Student: The site on this Actinomycetes glyoxalase mixes small nonpolar side chains and glycines with charged aspartates and arginines. How can a nanobody cover the greasy parts without burying a charge that has no partner?

The target is: MRLHHVQVGCPRGGEDDARRFYGEGLGMVEVDKPPLLAGRGGCWFRSYADDRAGGRVVAAEIHVGVDVPATPGRRAHPALVVDHVQELEDIARRLRDLGFVVDTTERHTFPGYERFHAVDAAGNRVEVMAEAGAGRSGDR

The starting nanobody is: QLQLVESGGGLVQAGGSLRLSCTASGSTFAMGWFRQGPGKEREFVAYINFNLDRIYYADSVKGRFTISRDNAKNTLYLQMNSLKSEDTAVYYCAALSYKNVLDYVWGKGTRVTVSS

Structure prediction before any mutation:
Amino acid sequence: MRLHHVQVGCPRGGEDDARRFYGEGLGMVEVDKPPLLAGRGGCWFRSYADDRAGGRVVAAEIHVGVDVPATPGRRAHPALVVDHVQELEDIARRLRDLGFVVDTTERHTFPGYERFHAVDAAGNRVEVMAEAGAGRSGDR
Amino acid sequence: QLQLVESGGGLVQAGGSLRLSCTASGSTFAMGWFRQGPGKEREFVAYINFNLDRIYYADSVKGRFTISRDNAKNTLYLQMNSLKSEDTAVYYCAALSYKNVLDYVWGKGTRVTVSS
């Protein structure tokens, strides 16, 4: 069993703000929707990893759907892993520069990881994590 | 802790207007209105992201409802015009604060009844 994607909601006309968050902010790549779904609005994003055989594999996929409203009061959210703490910090900086809220209050509360939570334009929560550096203590 | 206090609900004839208000007790970066009709799920009505200066409406209310804020009073408004029986619901104010991005803070709701 593998995770294929996570769907999040946006209001109609919110696709460009989703592109700012998932594309510019997170560094994900927008991909075309299947032709049968292309007329319904929304946008799809992927991140890729190398498979060492010279190929590229889909590492994560997020679907932003117009007909799926942001659901208030839910704690459900995707969590995305990045390779290094420096990448985590760079993403947080890009998101803040784009005007999104980044919450670091939980940075050290998940053993073996550093992380933050961010909120997209539609109010969807996204977690970004990196494995803590090997053989080093945190500031805690 | 952020608290939201709603007002302005009531009984109105179809075609009429109401204005809902929601006063927040602290800083927010986004606020919105949601509603729950009889036997229905809670649904999105209107939303403002203050950091991004973005306003969104549900298609069912576009052109009839206007969301706005008064920063000096820390108050969100929903002006509802051309009301229909389908607009009958409990209307909830919701907010996201810098101190807790993990969950919306909710008001208690205000009832709107549109009679034919």

Tutor: All structures and binding effects here are predictions, with no laboratory measurement behind them. Numbering is sequential along each chain and follows no antibody scheme.

Initially, binder Phe29 lies against target Val101 and Val119, and binder Leu52 against target Gly99, Phe100 and Ala121. Binder Arg54 and Tyr56 engage target Asp17, while binder Asp103 pairs with target Arg75. Each trial makes replacements in the best binder so far, the incumbent.

Student: What happens with Y47E, Y56S, L96K and D103E?

Tutor: The variant ranks far worse, with no reliable placement on the target. Binder Tyr47 originally meets target Ala122, and Tyr56 covers target Pro11. Removing both rings while adding charges near nonpolar surface may be costly, but the replacements cannot be judged separately.

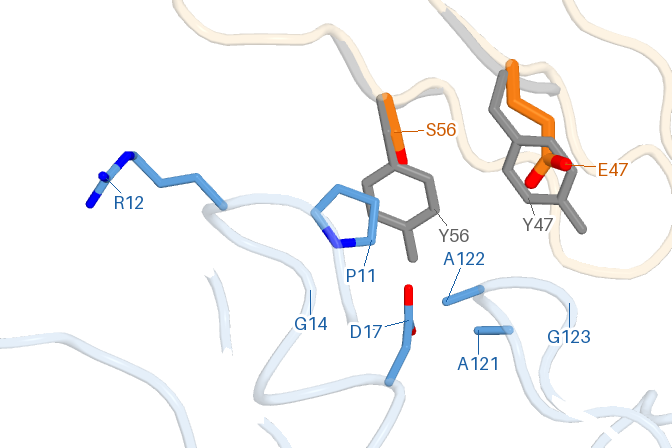
Y56S and Y47E are overlaid on the earlier pose near target Pro11, Asp17 and Ala122, with old side chains gray, new ones orange and target residues blue. The close-ups each come from a single predicted structure, whose polar contacts are dashed; some don't hold up in repeat predictions, and the text doesn't count them.

Student: And F29L, N51P, L96K and Y104V?

Tutor: That set is computed to be highly unfavorable, and its binding geometry is uncertain. It removes the rings facing target Val101, Val119 and Pro72, and proline may also distort the binder's CDR2 loop.

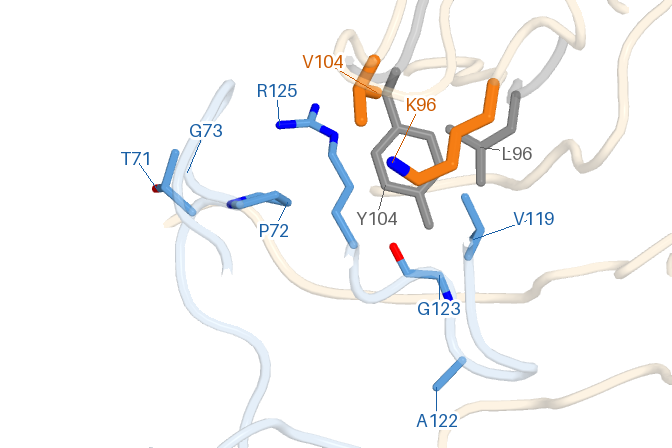
Y104V and L96K appear beside target Pro72 and Val119.

Student: How about F29N, Y47K, L52G and L102I?

Tutor: This is expected to be a much weaker binder. No dependable complex emerges, plausibly because binder positions 29, 47 and 52 all give up hydrophobic side chains that rest on the target.

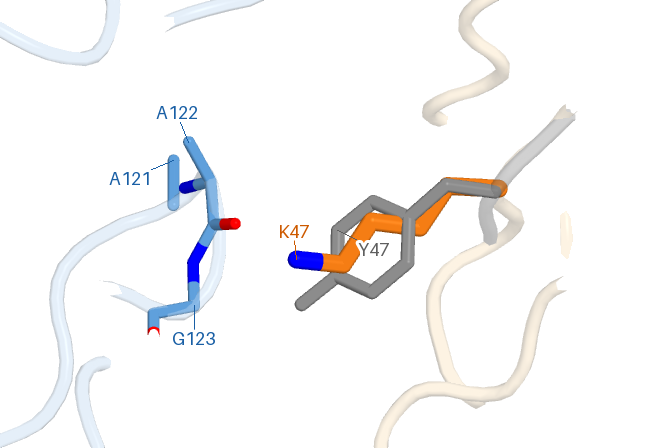
Y47K is overlaid on the earlier pose near target Ala121 and Ala122.

Student: What do Y47L, Y98P, L102S and Y104W do?

Tutor: The design ranks better and becomes the incumbent. In CDR3, Trp104 covers target Pro72 and reaches Gly123, while Pro98 only grazes target Val101. Binder Ser102 gives up leucine's packing against target His117 and Arg125 but keeps the backbone hydrogen bond to that arginine.

Binder Leu47 still meets target Ala122. Binder Asn49 gains a hydrogen bond to the backbone of target Ala121, although the salt bridge to target Arg75 disappears. No single replacement can take the credit.

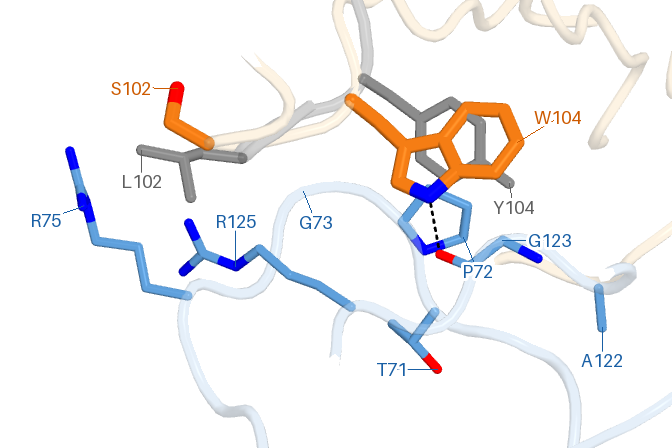
Y104W and L102S are shown with target Pro72, Gly123 and Arg125.

Student: On that incumbent, what about L52Y?

Tutor: It ranks far worse. This CDR2 leucine fits against target Gly99, Phe100 and Ala121, whereas tyrosine leaves no trustworthy pose. The spot probably cannot accommodate a longer, rigid ring with a polar tip.

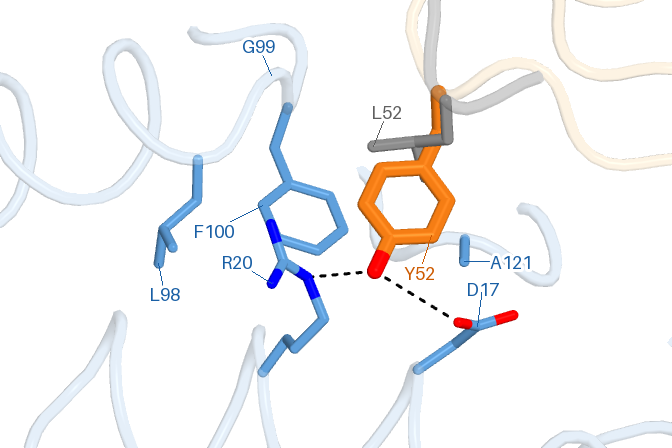
L52Y appears near target Gly99, Phe100 and Ala121.

Student: How does K99S fare?

Tutor: The ranking is essentially unchanged, so the incumbent keeps lysine. Either side chain at this CDR3 position only brushes target Asp103 and Thr105, which suggests that it contributes little.

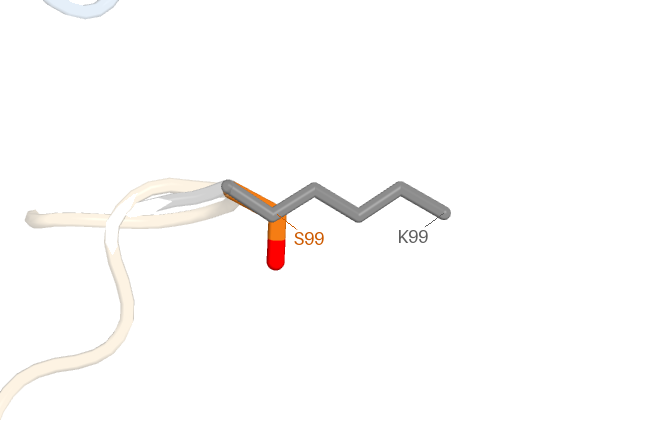
K99S is shown with no target residue close enough to draw.

Student: What about N49P, Y56F, V101I and S102G?

Tutor: Together they are computed to be strongly unfavorable, and no arrangement is convincing. The binder gives up the side chains that hydrogen-bond to target Ala121 and Asp17, which may matter. Isoleucine could also crowd the place where binder Val101 meets target Asp103, His117 and Val119.

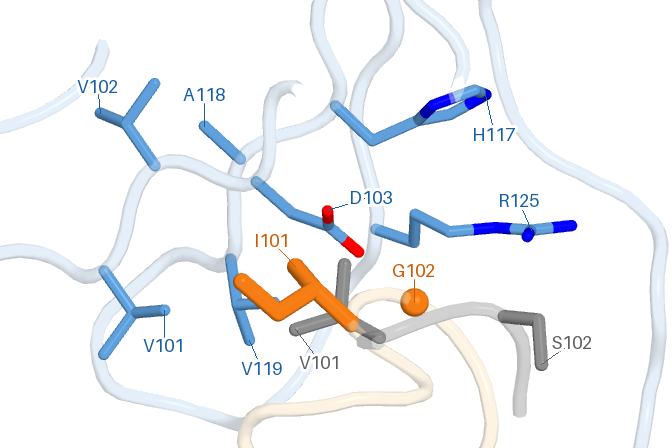
V101I and S102G are overlaid on the earlier pose near target Asp103, His117, Val119 and Arg125.

Student: And A30L?

Tutor: It ranks far better and is carried forward. Alanine at this CDR1 position has no consistent contact, while leucine lightly touches target Val119, Ala121 and Gly123. Binder Leu47 now reaches target Pro69, and binder Asp103 regains its salt bridge with target Arg75. Leucine may fill a gap and settle the wider interface, since its own light contacts hardly explain so large a gain.

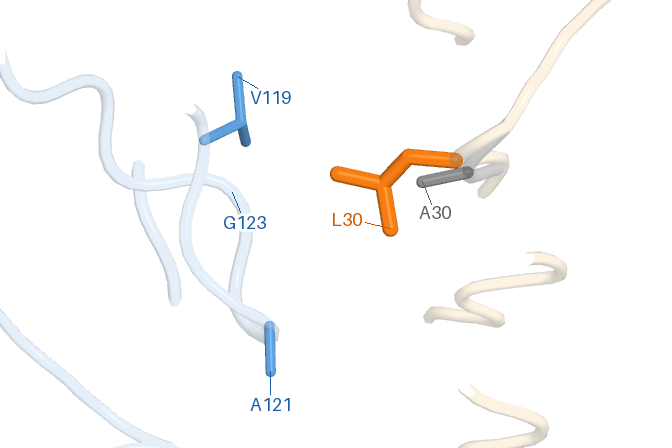
A30L is shown with target Val119, Ala121 and Gly123.

Student: What comes of N51T, Y56F, S102G and W104L?

Tutor: A weaker binder is expected. Binder Thr51 gains a hydrogen bond to the backbone of target Gly99, but Phe56 and Gly102 lose those to target Asp17 and Arg125. Binder Leu104 still covers target Pro72. Elsewhere, Leu47's contact with target Pro69 and the bridge to target Arg75 vanish, so the losses seem to outweigh the gain.

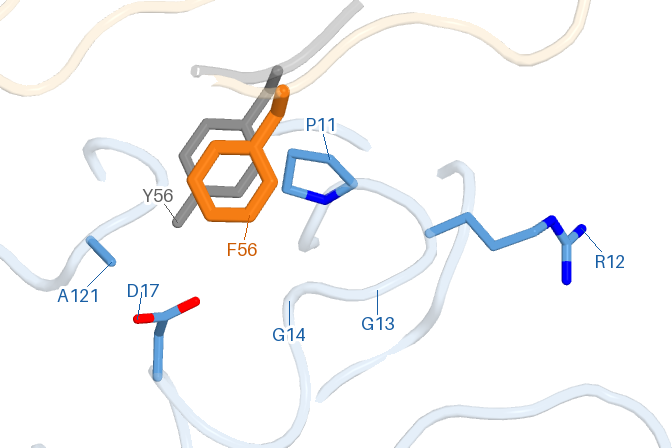
Y56F appears beside target Pro11, Gly14 and Asp17.

Student: How does L47E compare?

Tutor: It is computed to be very unfavorable. Leucine, at the base of CDR2, rests on target Pro69 and Ala122, which glutamate merely skims. Binder Asn49 and Tyr56 also lose their hold on target Ala121. A carboxylate probably pays heavily to shed water against this nonpolar patch.

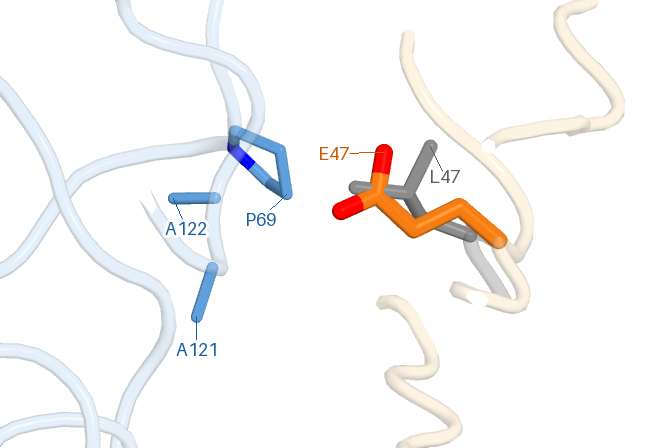
L47E is shown near target Pro69, Ala121 and Ala122.

Student: What does F29T do?

Tutor: It ranks worse. Phenylalanine spans target Val101 and Val119, but threonine reaches only Val101 and seems too small. Binder Leu47 leaves target Pro69 and the bridge to target Arg75 breaks, although binder Asn51 gains a hydrogen bond to the backbone of target Gly99.

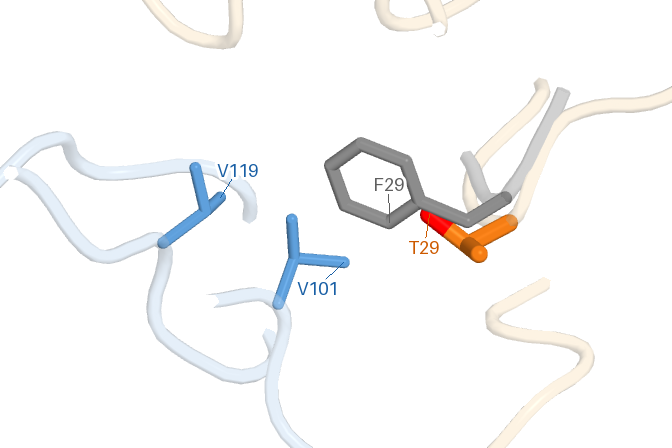
F29T appears with target Val101 and Val119.

Student: And Y56L?

Tutor: This variant is expected to bind more weakly. Leucine keeps the contact with target Pro11 but loses target Ala121 and the hydrogen bond to Asp17. Binder Asn49 loses its hydrogen bond and Leu47 its contact with target Pro69, though binder Val101 gains target His117. Tyrosine apparently suits this boundary by offering both a ring and a hydroxyl.

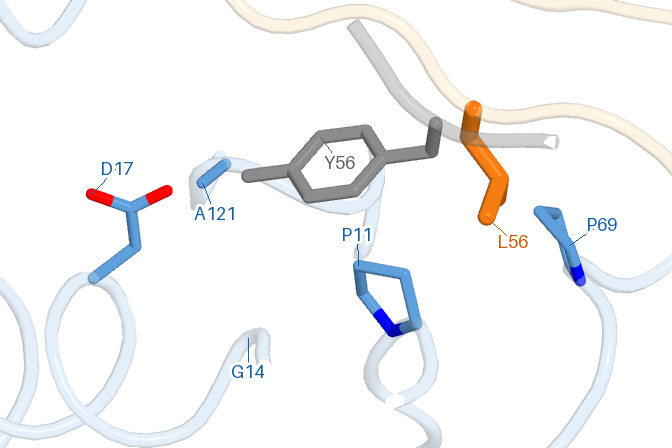
Y56L is shown with target Pro11, Asp17 and Ala121.

Student: What about F29Y, N51S, V101N and S102E?

Tutor: The combination ranks far worse. Contacts at binder positions 29 and 51 stay much the same. Binder Asn101 makes a backbone hydrogen bond to target Arg125, abandoning valine's bond to target Asp103 and its packing there and on Val119. Binder Glu102 loses serine's hydrogen bond and forms no salt bridge with target Arg125, despite the opposite charge. A disturbed CDR3 is a plausible cause.

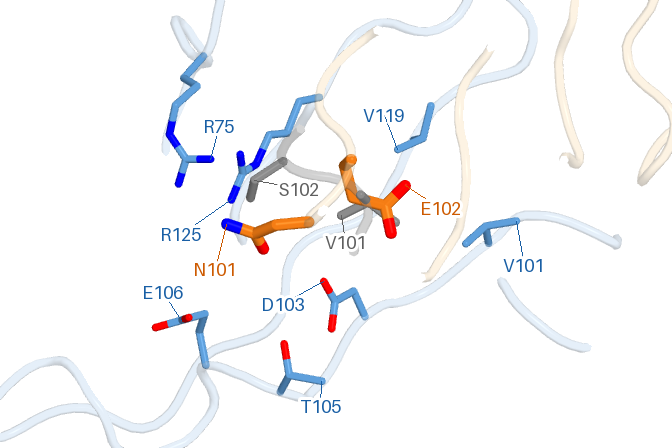
V101N and S102E appear near target Asp103, Val119 and Arg125.

Student: How do N49K, R54H, V101T and W104M fare?

Tutor: They are computed to be highly unfavorable, leaving the binder's position unresolved. Histidine, being mostly neutral, is a poor substitute in the salt bridge to target Asp17. The other replacements alter the partners of target Ala121, Val119 and Pro72, so the cause remains open.

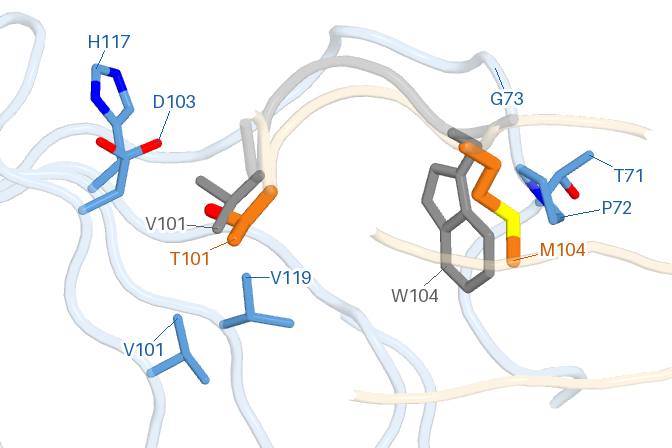
V101T and W104M are overlaid on the earlier pose near target Pro72, Asp103 and Val119.

Student: And L47V, N51S, P98G and S102T?

Tutor: That design ranks worse. Binder Val47 no longer holds target Pro69 and Ala122, while Ser51 and Gly98 remain peripheral. Binder Thr102 has a backbone hydrogen bond to target Arg125, and binder Asp59 gains contact with target Arg12. Valine's shorter reach may explain the decline, though this trial does not isolate it.

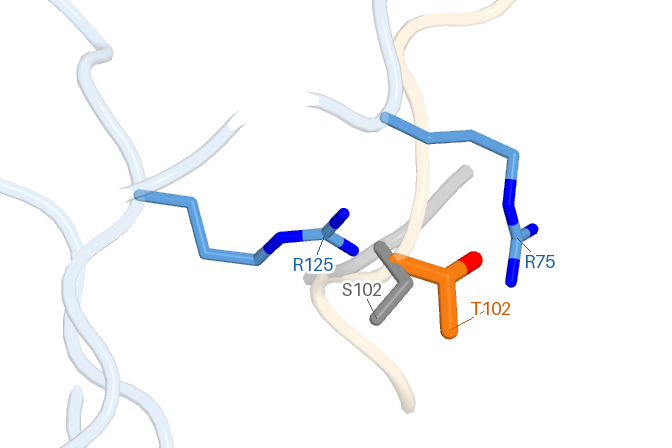
S102T is shown beside target Arg75 and Arg125.

Student: What happens with L96Y?

Tutor: Much weaker binding is predicted. Tyrosine, like leucine, meets target Val119, but binder Val101 loses its packing and backbone hydrogen bond with target Asp103, and binder Tyr56 leaves target Ala121. New contacts form with target Pro11, Gly14 and Gly73, suggesting that extra bulk in CDR3 shifts the whole binder.

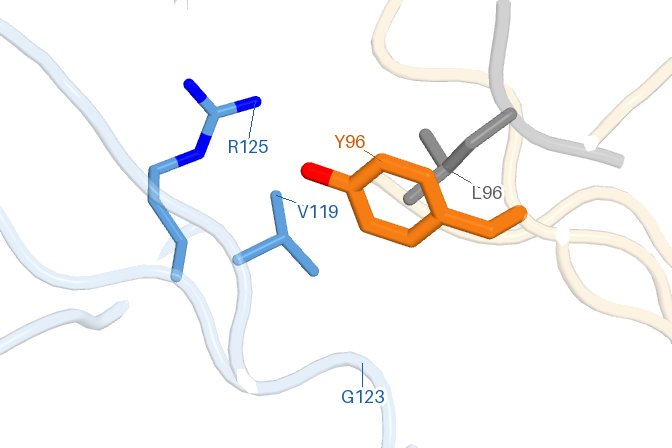
L96Y appears with target Val119, Gly123 and Arg125.

Student: Which design is best overall?

Tutor: The incumbent carrying A30L, Y47L, Y98P, L102S and Y104W ranks far better than the start, and its interface is predicted with confidence.

Its sequence is: QLQLVESGGGLVQAGGSLRLSCTASGSTFLMGWFRQGPGKEREFVALINFNLDRIYYADSVKGRFTISRDNAKNTLYLQMNSLKSEDTAVYYCAALSPKNVSDWVWGKGTRVTVSS

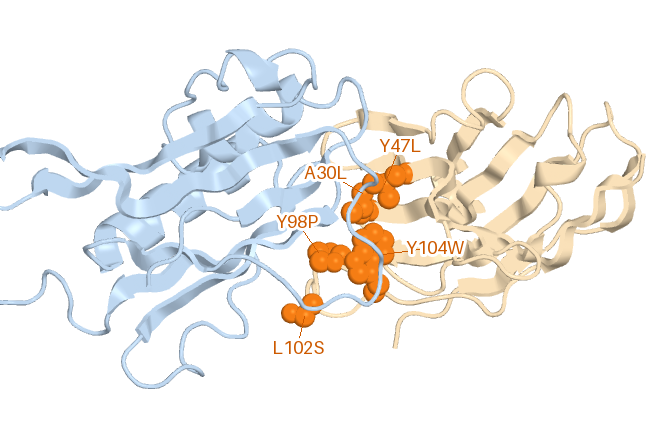
The final complex shows the target in pale blue, the binder in pale orange and side chains that differ from the start as orange spheres.

Student: So what does this target want from a binder?

Tutor: The predictions favor closely fitted hydrophobic side chains. Binder Phe29 and Leu96 cover target Val119, with binder Leu30 alongside. Binder Leu47 spans target Pro69 and Ala122, and binder Leu52 meets target Phe100. Binder Phe34, Trp104 and Trp106 surround target Pro72, though their individual worth is untested.

The favored design also supplies polar partners: binder Arg54 and Tyr56 for target Asp17, and binder Asp59, Asp103 and Ser102 for target Arg12, Arg75 and Arg125, respectively. Binder Asn49 bonds to the backbone of target Ala121, and the backbone of binder Val101 to target Asp103.

In the binder, the predictions disfavor glutamate at 47, tyrosine at 52 or 96, and trading the rings at 29 and 56 for smaller side chains. Size appears to matter as much as hydrophobicity, so each side chain should reach its patch without crowding it.